The target is a protein-tyrosine-phosphatase from Actinomycetes.

Target sequence: MNTLGEADPGTTPFRVCFVCAGNICRSPMAESVFTDLVAAAGLERVVEVSSAGTGDWHVGEHADHRTVTALRAHGHDATAHRAKQFDPDRFDSYDLVVALDRSHERILRAWAGNDADRSKVHLLLSFDSTSGTRDVPDPYYSDAQMFETVLGMIDHACRSLFHQLEPALTQGATP

Starting nanobody, numbered sequentially along the chain: EVQLVESGGGVVQPGGSLRLSCVASRITYSIYYMAWYRQTPGNQRDWLATIFGESIINYADSVKGRFTVSRDNAKNTVYLQMNSLRPEDTALYYCRDQIRGYWGQGTLVTVSS

All the structures and binding effects described here come from computation rather than experiment.

Q: What does Tyr29Trp + Tyr102Ser do to the starting nanobody?

A: It makes a poorer predicted binder. In CDR1, Tyr29 rests against target Gln171, whereas the larger tryptophan lies against Pro167. In CDR3, Tyr102 covers target Pro9, while serine only grazes Glu6. Binder Trp103 also loses its hydrogen bond to Glu6. Either substitution could be responsible, and the starting design remains the current lead.

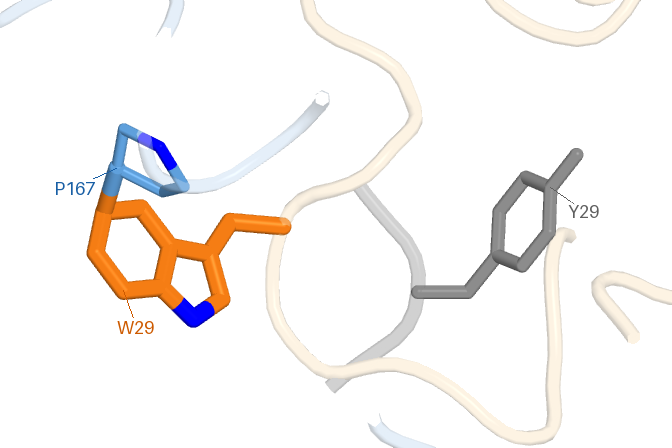
Tyr29Trp near target Pro167, with the old binder laid onto the new pose; in close-ups the old side chain is gray, the new one orange and target residues blue. Throughout, dashed lines are the polar contacts of just the one model drawn; the discussion ignores those that don't recur across predictions.

Q: How does Tyr29Gly + Asn58Arg + Tyr102Gly compare?

A: The combination is predicted to be neutral and is not kept. The glycines give up the tyrosine contacts, and the pose shifts, letting the CDR1 backbone hydrogen-bond to target Gln171. In CDR2, Arg58 bonds to the backbone of target Ser119 and Val121 but brings its positive charge close to Arg109. Gains and losses may cancel.

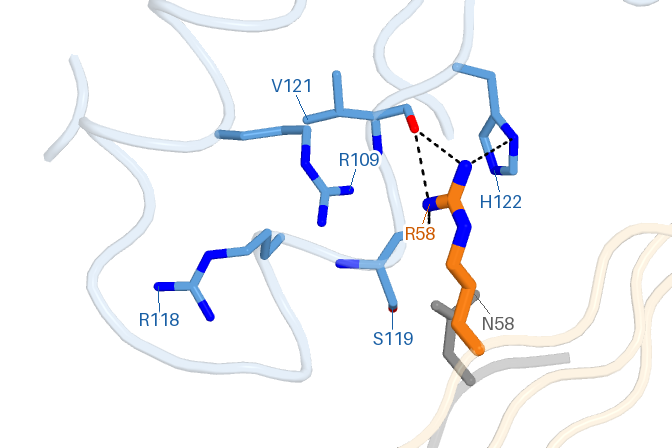
Asn58Arg beside target Arg109, Arg118, Ser119, Val121 and His122.

Q: What about Ile99Leu + Arg100Lys, both in CDR3?

A: This design ranks lower than the current lead. Ile99 sits among target Phe14, Ala168 and Leu169; leucine, branching farther from the backbone, keeps Phe14 but exchanges the others for Leu165. Lys100 keeps the backbone pairing with target Gly10, yet bonds to the backbone of Ala168 where arginine reaches Leu169 and Gln171. Chemically similar side chains need not fit alike.

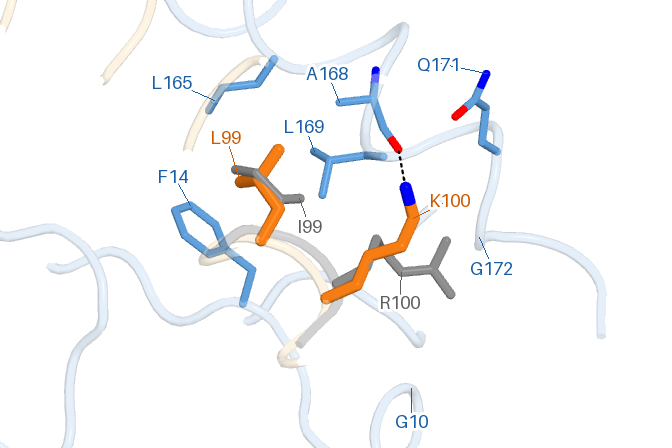
Ile99Leu + Arg100Lys among target Gly10, Phe14, Leu165, Leu169 and Gln171.

Q: Where does Phe52Tyr + Arg100Lys + Tyr102Asn land?

A: It scores far below the current lead, and its position on the target cannot be modelled reliably. In the lead, Phe52 of CDR2 nestles against target Leu96, His122, Phe127 and Leu165. A hydroxyl may be hard to accommodate on this largely nonpolar patch, but the CDR3 substitutions could share the blame.

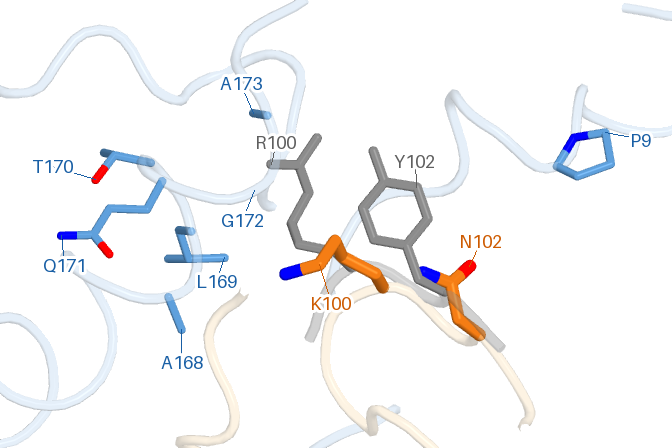
Arg100Lys + Tyr102Asn near target Pro9 and the stretch from Ala168 to Ala173.

Q: Does shortening side chains with Glu54Asp + Ile99Val matter?

A: The design ranks level with the current lead, which stays. Binder position 54, in CDR2, has no lasting contact with the target as either acid. Valine branches next to the backbone, as isoleucine does, and still meets target Phe14, Ala168 and Leu169, so the missing carbon seems dispensable.

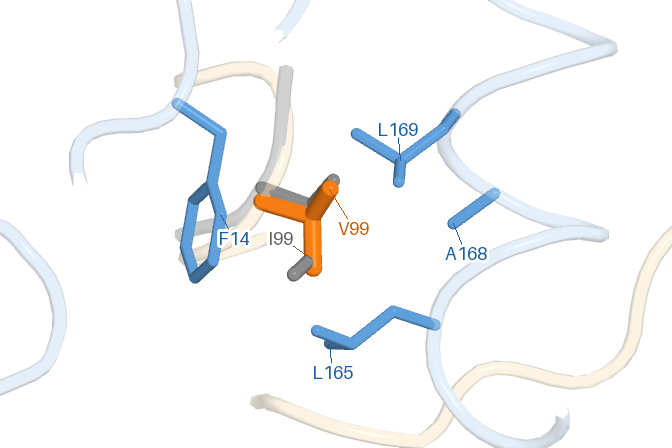
Ile99Val against target Phe14, Leu165, Ala168 and Leu169.

Q: What happens when CDR1 receives Ser30Asn + Tyr32Ser + Tyr33Arg?

A: The result is expected to be a much weaker binder, and no dependable complex emerges. In the lead, Ser30 touches target Ala168, Tyr32 lies along Gln164 and Leu165, and Tyr33 rests on Phe14 while hydrogen-bonding to the backbone of Asp95. Replacing both rings with polar side chains probably removes too much hydrophobic contact.

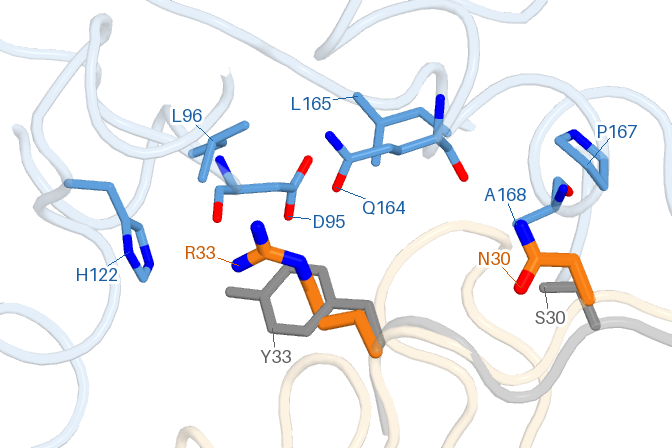
Tyr33Arg + Ser30Asn, laid onto the earlier design's pose, near target Asp95, Leu96, Pro167 and Ala168.

Q: And Thr50Glu + Arg100Ser + Tyr102Val?

A: It scores about the same as the current lead and is set aside. Glu50 in CDR2, like the threonine, only brushes the target around Ser119. Ser100 and Val102 let go of the target, giving up the contacts with Gly10, Leu169, Gln171 and Pro9. Those contacts therefore look less important than they appear, although a hidden gain from Glu50 cannot be excluded.

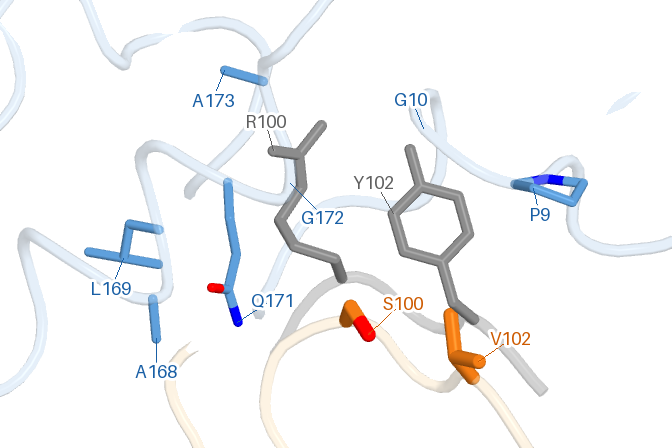
Arg100Ser + Tyr102Val near target Pro9, Gly10, Leu169 and Gln171.

Q: What comes of Asn58Asp + Ile99Val?

A: This is a better predicted binder, and both substitutions pass into the current lead. Each keeps its predecessor's contacts, Asp58 with target Ser119 and Val99 with Phe14, Ala168 and Leu169, while binder Asp97 gains a hydrogen bond to target Gln171. Because Ile99Val appears in the neutral fifth round, Asp58 is the likelier contributor. Its negative charge may suit nearby target Arg109, though no salt bridge shows in this model.

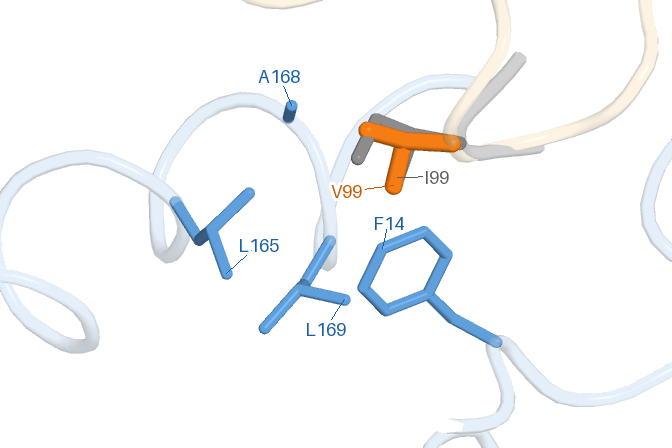
Ile99Val with target Phe14, Leu165, Ala168 and Leu169.

Q: How does the new lead respond to Tyr29Gly + Ser30Asn + Asp58Ser?

A: The substitutions together are predicted to be deleterious. Gly29 loses target Gln171, and Asn30 only skims Pro167 and Ala168, against which the serine sits closely. Ser58 loosens the contact with target Ser119 and removes the charge. Since Tyr29Gly is tolerated in the second round, positions 30 and 58 are the stronger suspects.

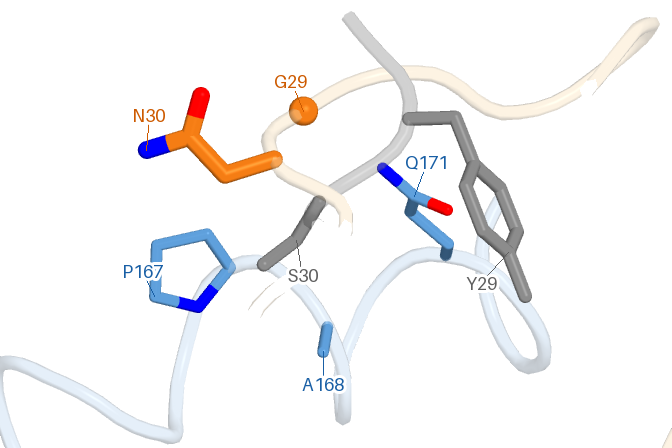
Ser30Asn + Tyr29Gly beside target Pro167, Ala168 and Gln171.

Q: What is the effect of Tyr29Thr + Val99Ser?

A: The design ranks far lower, with no trustworthy binding arrangement. Threonine replaces the ring that meets target Gln171, and serine puts a small polar group where valine meets Phe14, Ala168 and Leu169. That greasy patch offers a hydroxyl little in return for shedding its water, which plausibly explains much of the drop.

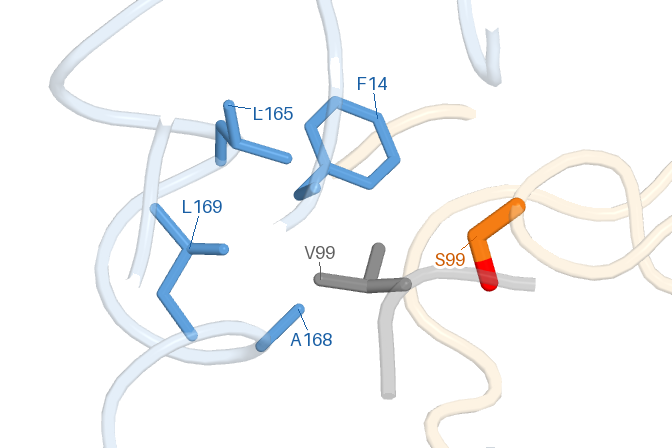
Val99Ser near target Phe14, Leu165, Ala168 and Leu169.

Q: Suppose the substitutions are instead Tyr29Thr + Gln98Val + Val99Leu?

A: This version scores below the current lead. Thr29 lies against target Pro167, Val98 in CDR3 settles on Phe14 and Asp95, and Leu99 adds Leu165 to the valine's contacts. However, the pose shifts and binder Ser30 loses its hold on the target. Extra contacts evidently need not mean a better fit. Still, a complex is modelled with Thr29 present, which points toward Ser99 as the previous round's problem.

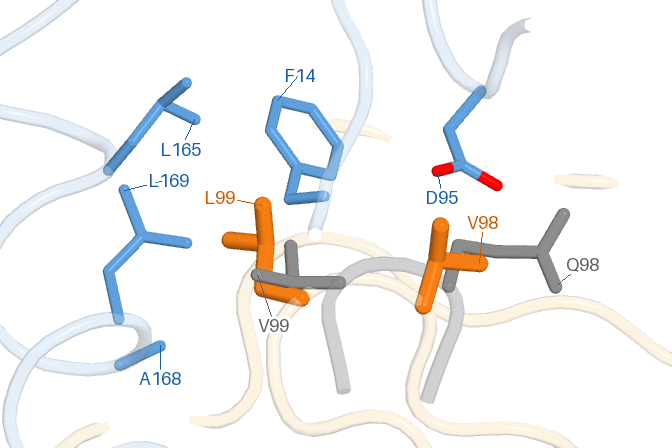
Val99Leu + Gln98Val against target Phe14, Asp95, Leu165, Ala168 and Leu169.

Q: How does Ser30Arg + Tyr32Phe + Phe52Ile fare?

A: It ranks higher and becomes the current lead, with all three substitutions carried forward. Arg30 pairs backbone to backbone with target Pro167. Phe32 gives up the hydrogen bond to target Gln164 but extends its contacts to Phe127 and Leu161, a nonpolar setting suited to a ring without a hydroxyl. The smaller Ile52 keeps target His122 and Phe127 and releases Leu96, which binder Tyr33 now touches.

Binder Ile56 also gains target Ser126, and in this design Asp58 forms salt bridges with target Arg109 and Arg118. The hydrophobic side chains seem to fit better as a group, but no single substitution can be credited.

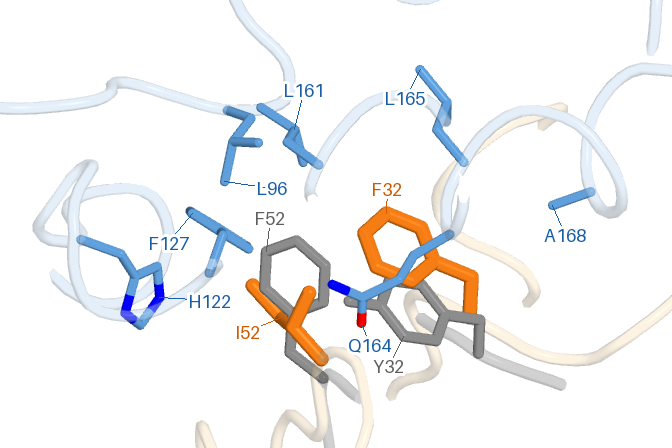
Tyr32Phe + Phe52Ile among target Leu96, His122, Phe127, Leu161, Gln164 and Leu165.

Q: What follows from Tyr33Met + Asp58Gln + Val99Trp?

A: A weaker binder is expected. Met33 touches target Asp95 but lacks the tyrosine's hydrogen bond and its contacts with Phe14 and Leu96. Gln58 trades the salt bridges for hydrogen bonds to target Val121 and His122. Trp99 spreads toward Asp95 and loses Leu165; its bulk may be why the pose shifts.

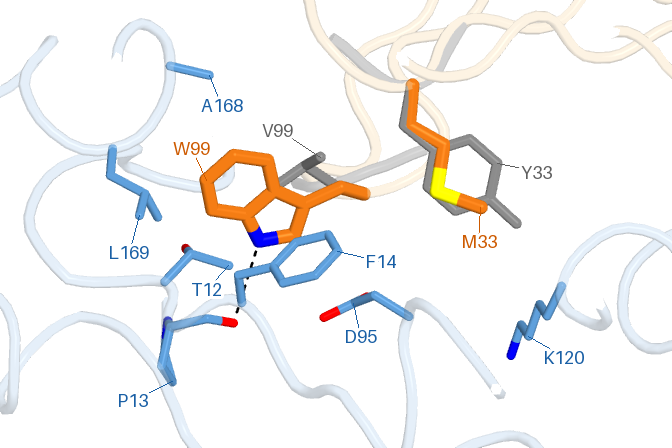
Val99Trp + Tyr33Met near target Phe14, Asp95, Ala168 and Leu169, with the old binder laid onto the new pose.

Q: What if charges are introduced through Tyr33Arg + Ile52Asp?

A: The pair is predicted to be strongly deleterious, leaving the binder's placement uncertain. In the lead, Tyr33 covers target Phe14 and Leu96, and Ile52 covers His122 and Phe127. Burying charges against these mostly nonpolar surfaces would be costly, and either substitution might be enough to disrupt them.

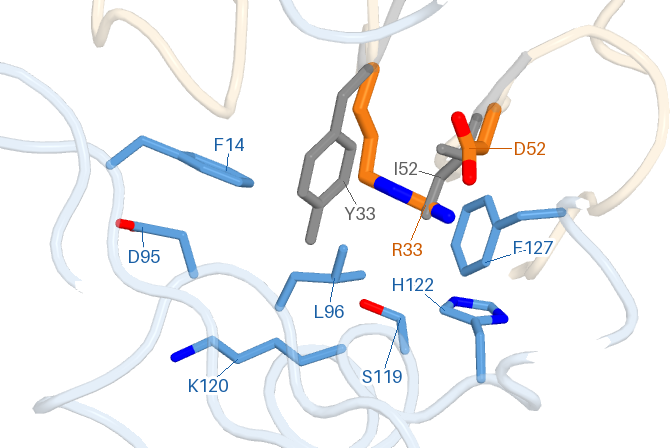
Tyr33Arg + Ile52Asp, laid onto the earlier design's pose, near target Phe14, Asp95, Leu96, His122 and Phe127.

Q: How does CDR2 take Ile52Phe + Ile56Thr + Asp58Ile?

A: The design is a much poorer predicted binder. Phe52 regains target Leu96 as binder Tyr33 loses it. Thr56 only grazes target His122, where isoleucine also reaches Ser126 and Phe127, and Ile58 keeps Ser119 but cannot form salt bridges. Earlier leads carry Phe52, so the losses at 56 and 58 probably account for much of the fall.

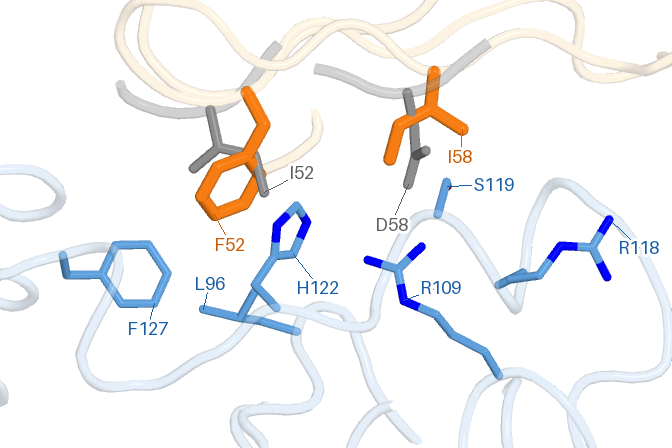
Ile52Phe + Asp58Ile near target Leu96, Arg109, Arg118, Ser119, His122 and Phe127.

Q: What does Arg30Tyr + Tyr33Asp + Gly101Ser bring?

A: It scores far below the current lead. Tyr30 lies against target Pro167 and Ala168 but lacks the backbone hydrogen bond. Asp33 hardly reaches target Phe14 and loses Leu96 and the bond to Asp95. Ser101 in CDR3 makes no lasting contact, and neighboring Arg100 loses its bonds to target Gly10. Removing the ring at 33 is a likely cause, though this round does not isolate it.

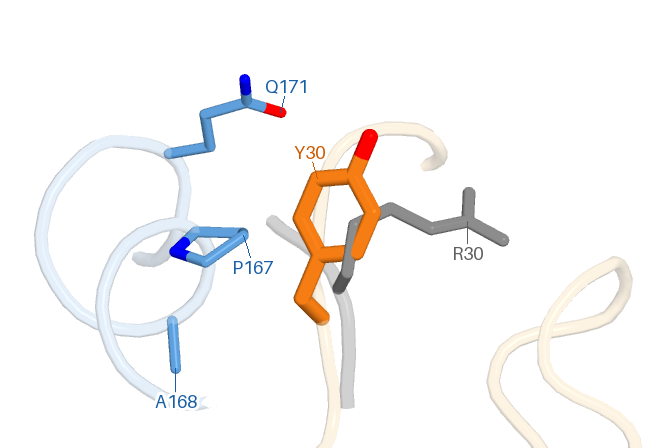
Arg30Tyr beside target Pro167, Ala168 and Gln171.

Q: Where does Phe32Val + Gly101Gln + Tyr102Met stand?

A: It ranks about even with the current lead and is not adopted. Val32 keeps target Leu165 and touches Ala168, but loses Phe127, Leu161 and Gln164. Met102 leaves target Pro9. Meanwhile Gln101 hydrogen-bonds to the backbone of target Thr12 and Pro13, which glycine has no side chain to do. These bonds may offset the lost packing.

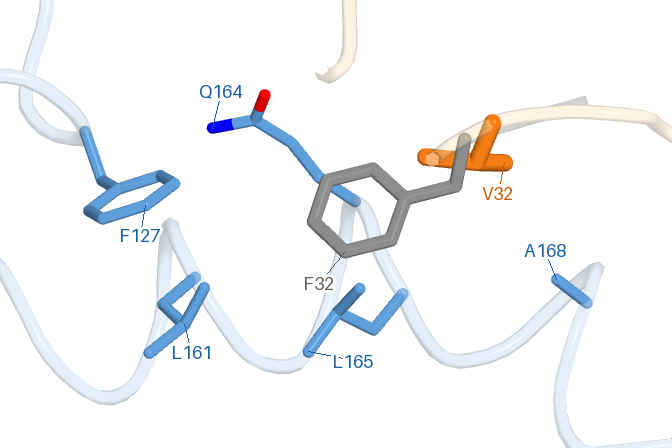
Phe32Val near target Phe127, Leu161, Gln164, Leu165 and Ala168.

Q: What is the outcome of Asp58Asn + Arg100Pro?

A: The binder is expected to be far weaker. Asn58 has nearly the shape of aspartate but no charge, and the salt bridges to target Arg109 and Arg118 disappear. Pro100 loses target Gly10 and Val46 and just brushes Ala168. As serine is tolerated here in the seventh round, any harm from proline may come from constraining the loop next to binder Val99.

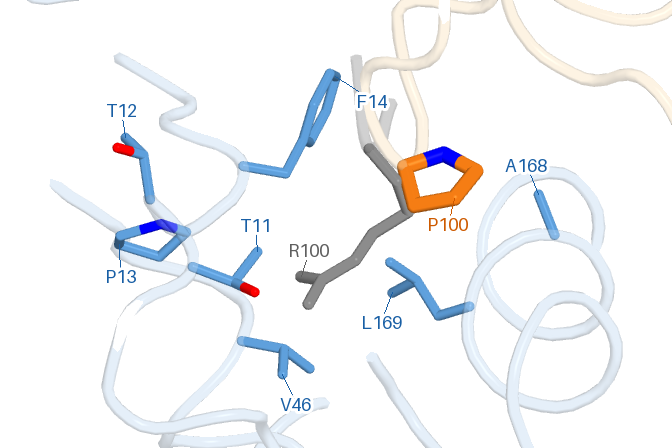
Arg100Pro near target Thr12, Phe14, Val46, Ala168 and Leu169.

The best design overall is the lead from round twelve, carrying Ser30Arg + Tyr32Phe + Phe52Ile + Asn58Asp + Ile99Val. It ranks far higher than the starting nanobody, and its interface is predicted with confidence.

Final sequence: EVQLVESGGGVVQPGGSLRLSCVASRITYRIFYMAWYRQTPGNQRDWLATIIGESIIDYADSVKGRFTVSRDNAKNTVYLQMNSLRPEDTALYYCRDQVRGYWGQGTLVTVSS

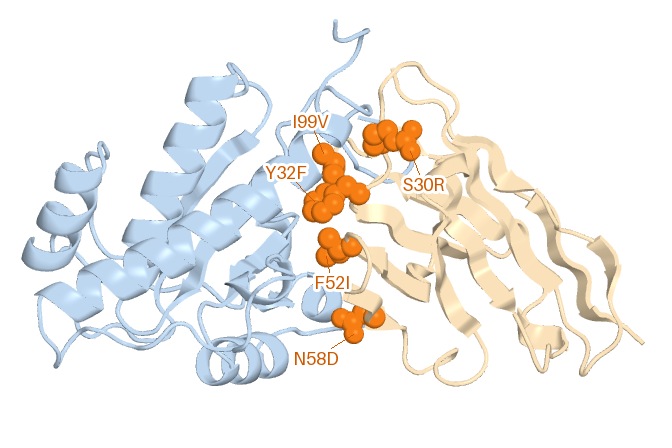
The whole final complex, with the target pale blue, the binder pale orange and side chains that differ from the start as orange spheres.

The predictions favor a binder that covers the target's hydrophobic surface with well-fitted side chains, though every preference is inferred from combined substitutions. At binder position 33 they favor tyrosine, whose ring meets target Phe14 and Leu96 while it hydrogen-bonds to the Asp95 backbone. Position 99 suits valine or isoleucine against Phe14, Ala168 and Leu169. Positions 52 and 56 suit hydrophobic residues against His122 and Phe127, with isoleucine at both in the best design. Phenylalanine at 32 fits toward Leu161 and Leu165, although valine is tolerated alongside other changes.

Beside this surface, the predictions favor aspartate at binder position 58, facing target Arg109 and Arg118. Arg30 supplies a backbone bond to target Pro167, but its own contribution is unresolved, and positions 29, 54, 100, 101 and 102 allow some variation. The changes to avoid are those that recur in, or accompany, lower-ranked designs: replacing Tyr33, putting a hydroxyl or charge at 52, shrinking 56 to threonine, removing the acid at 58, placing serine, leucine or tryptophan at 99, and introducing proline at 100.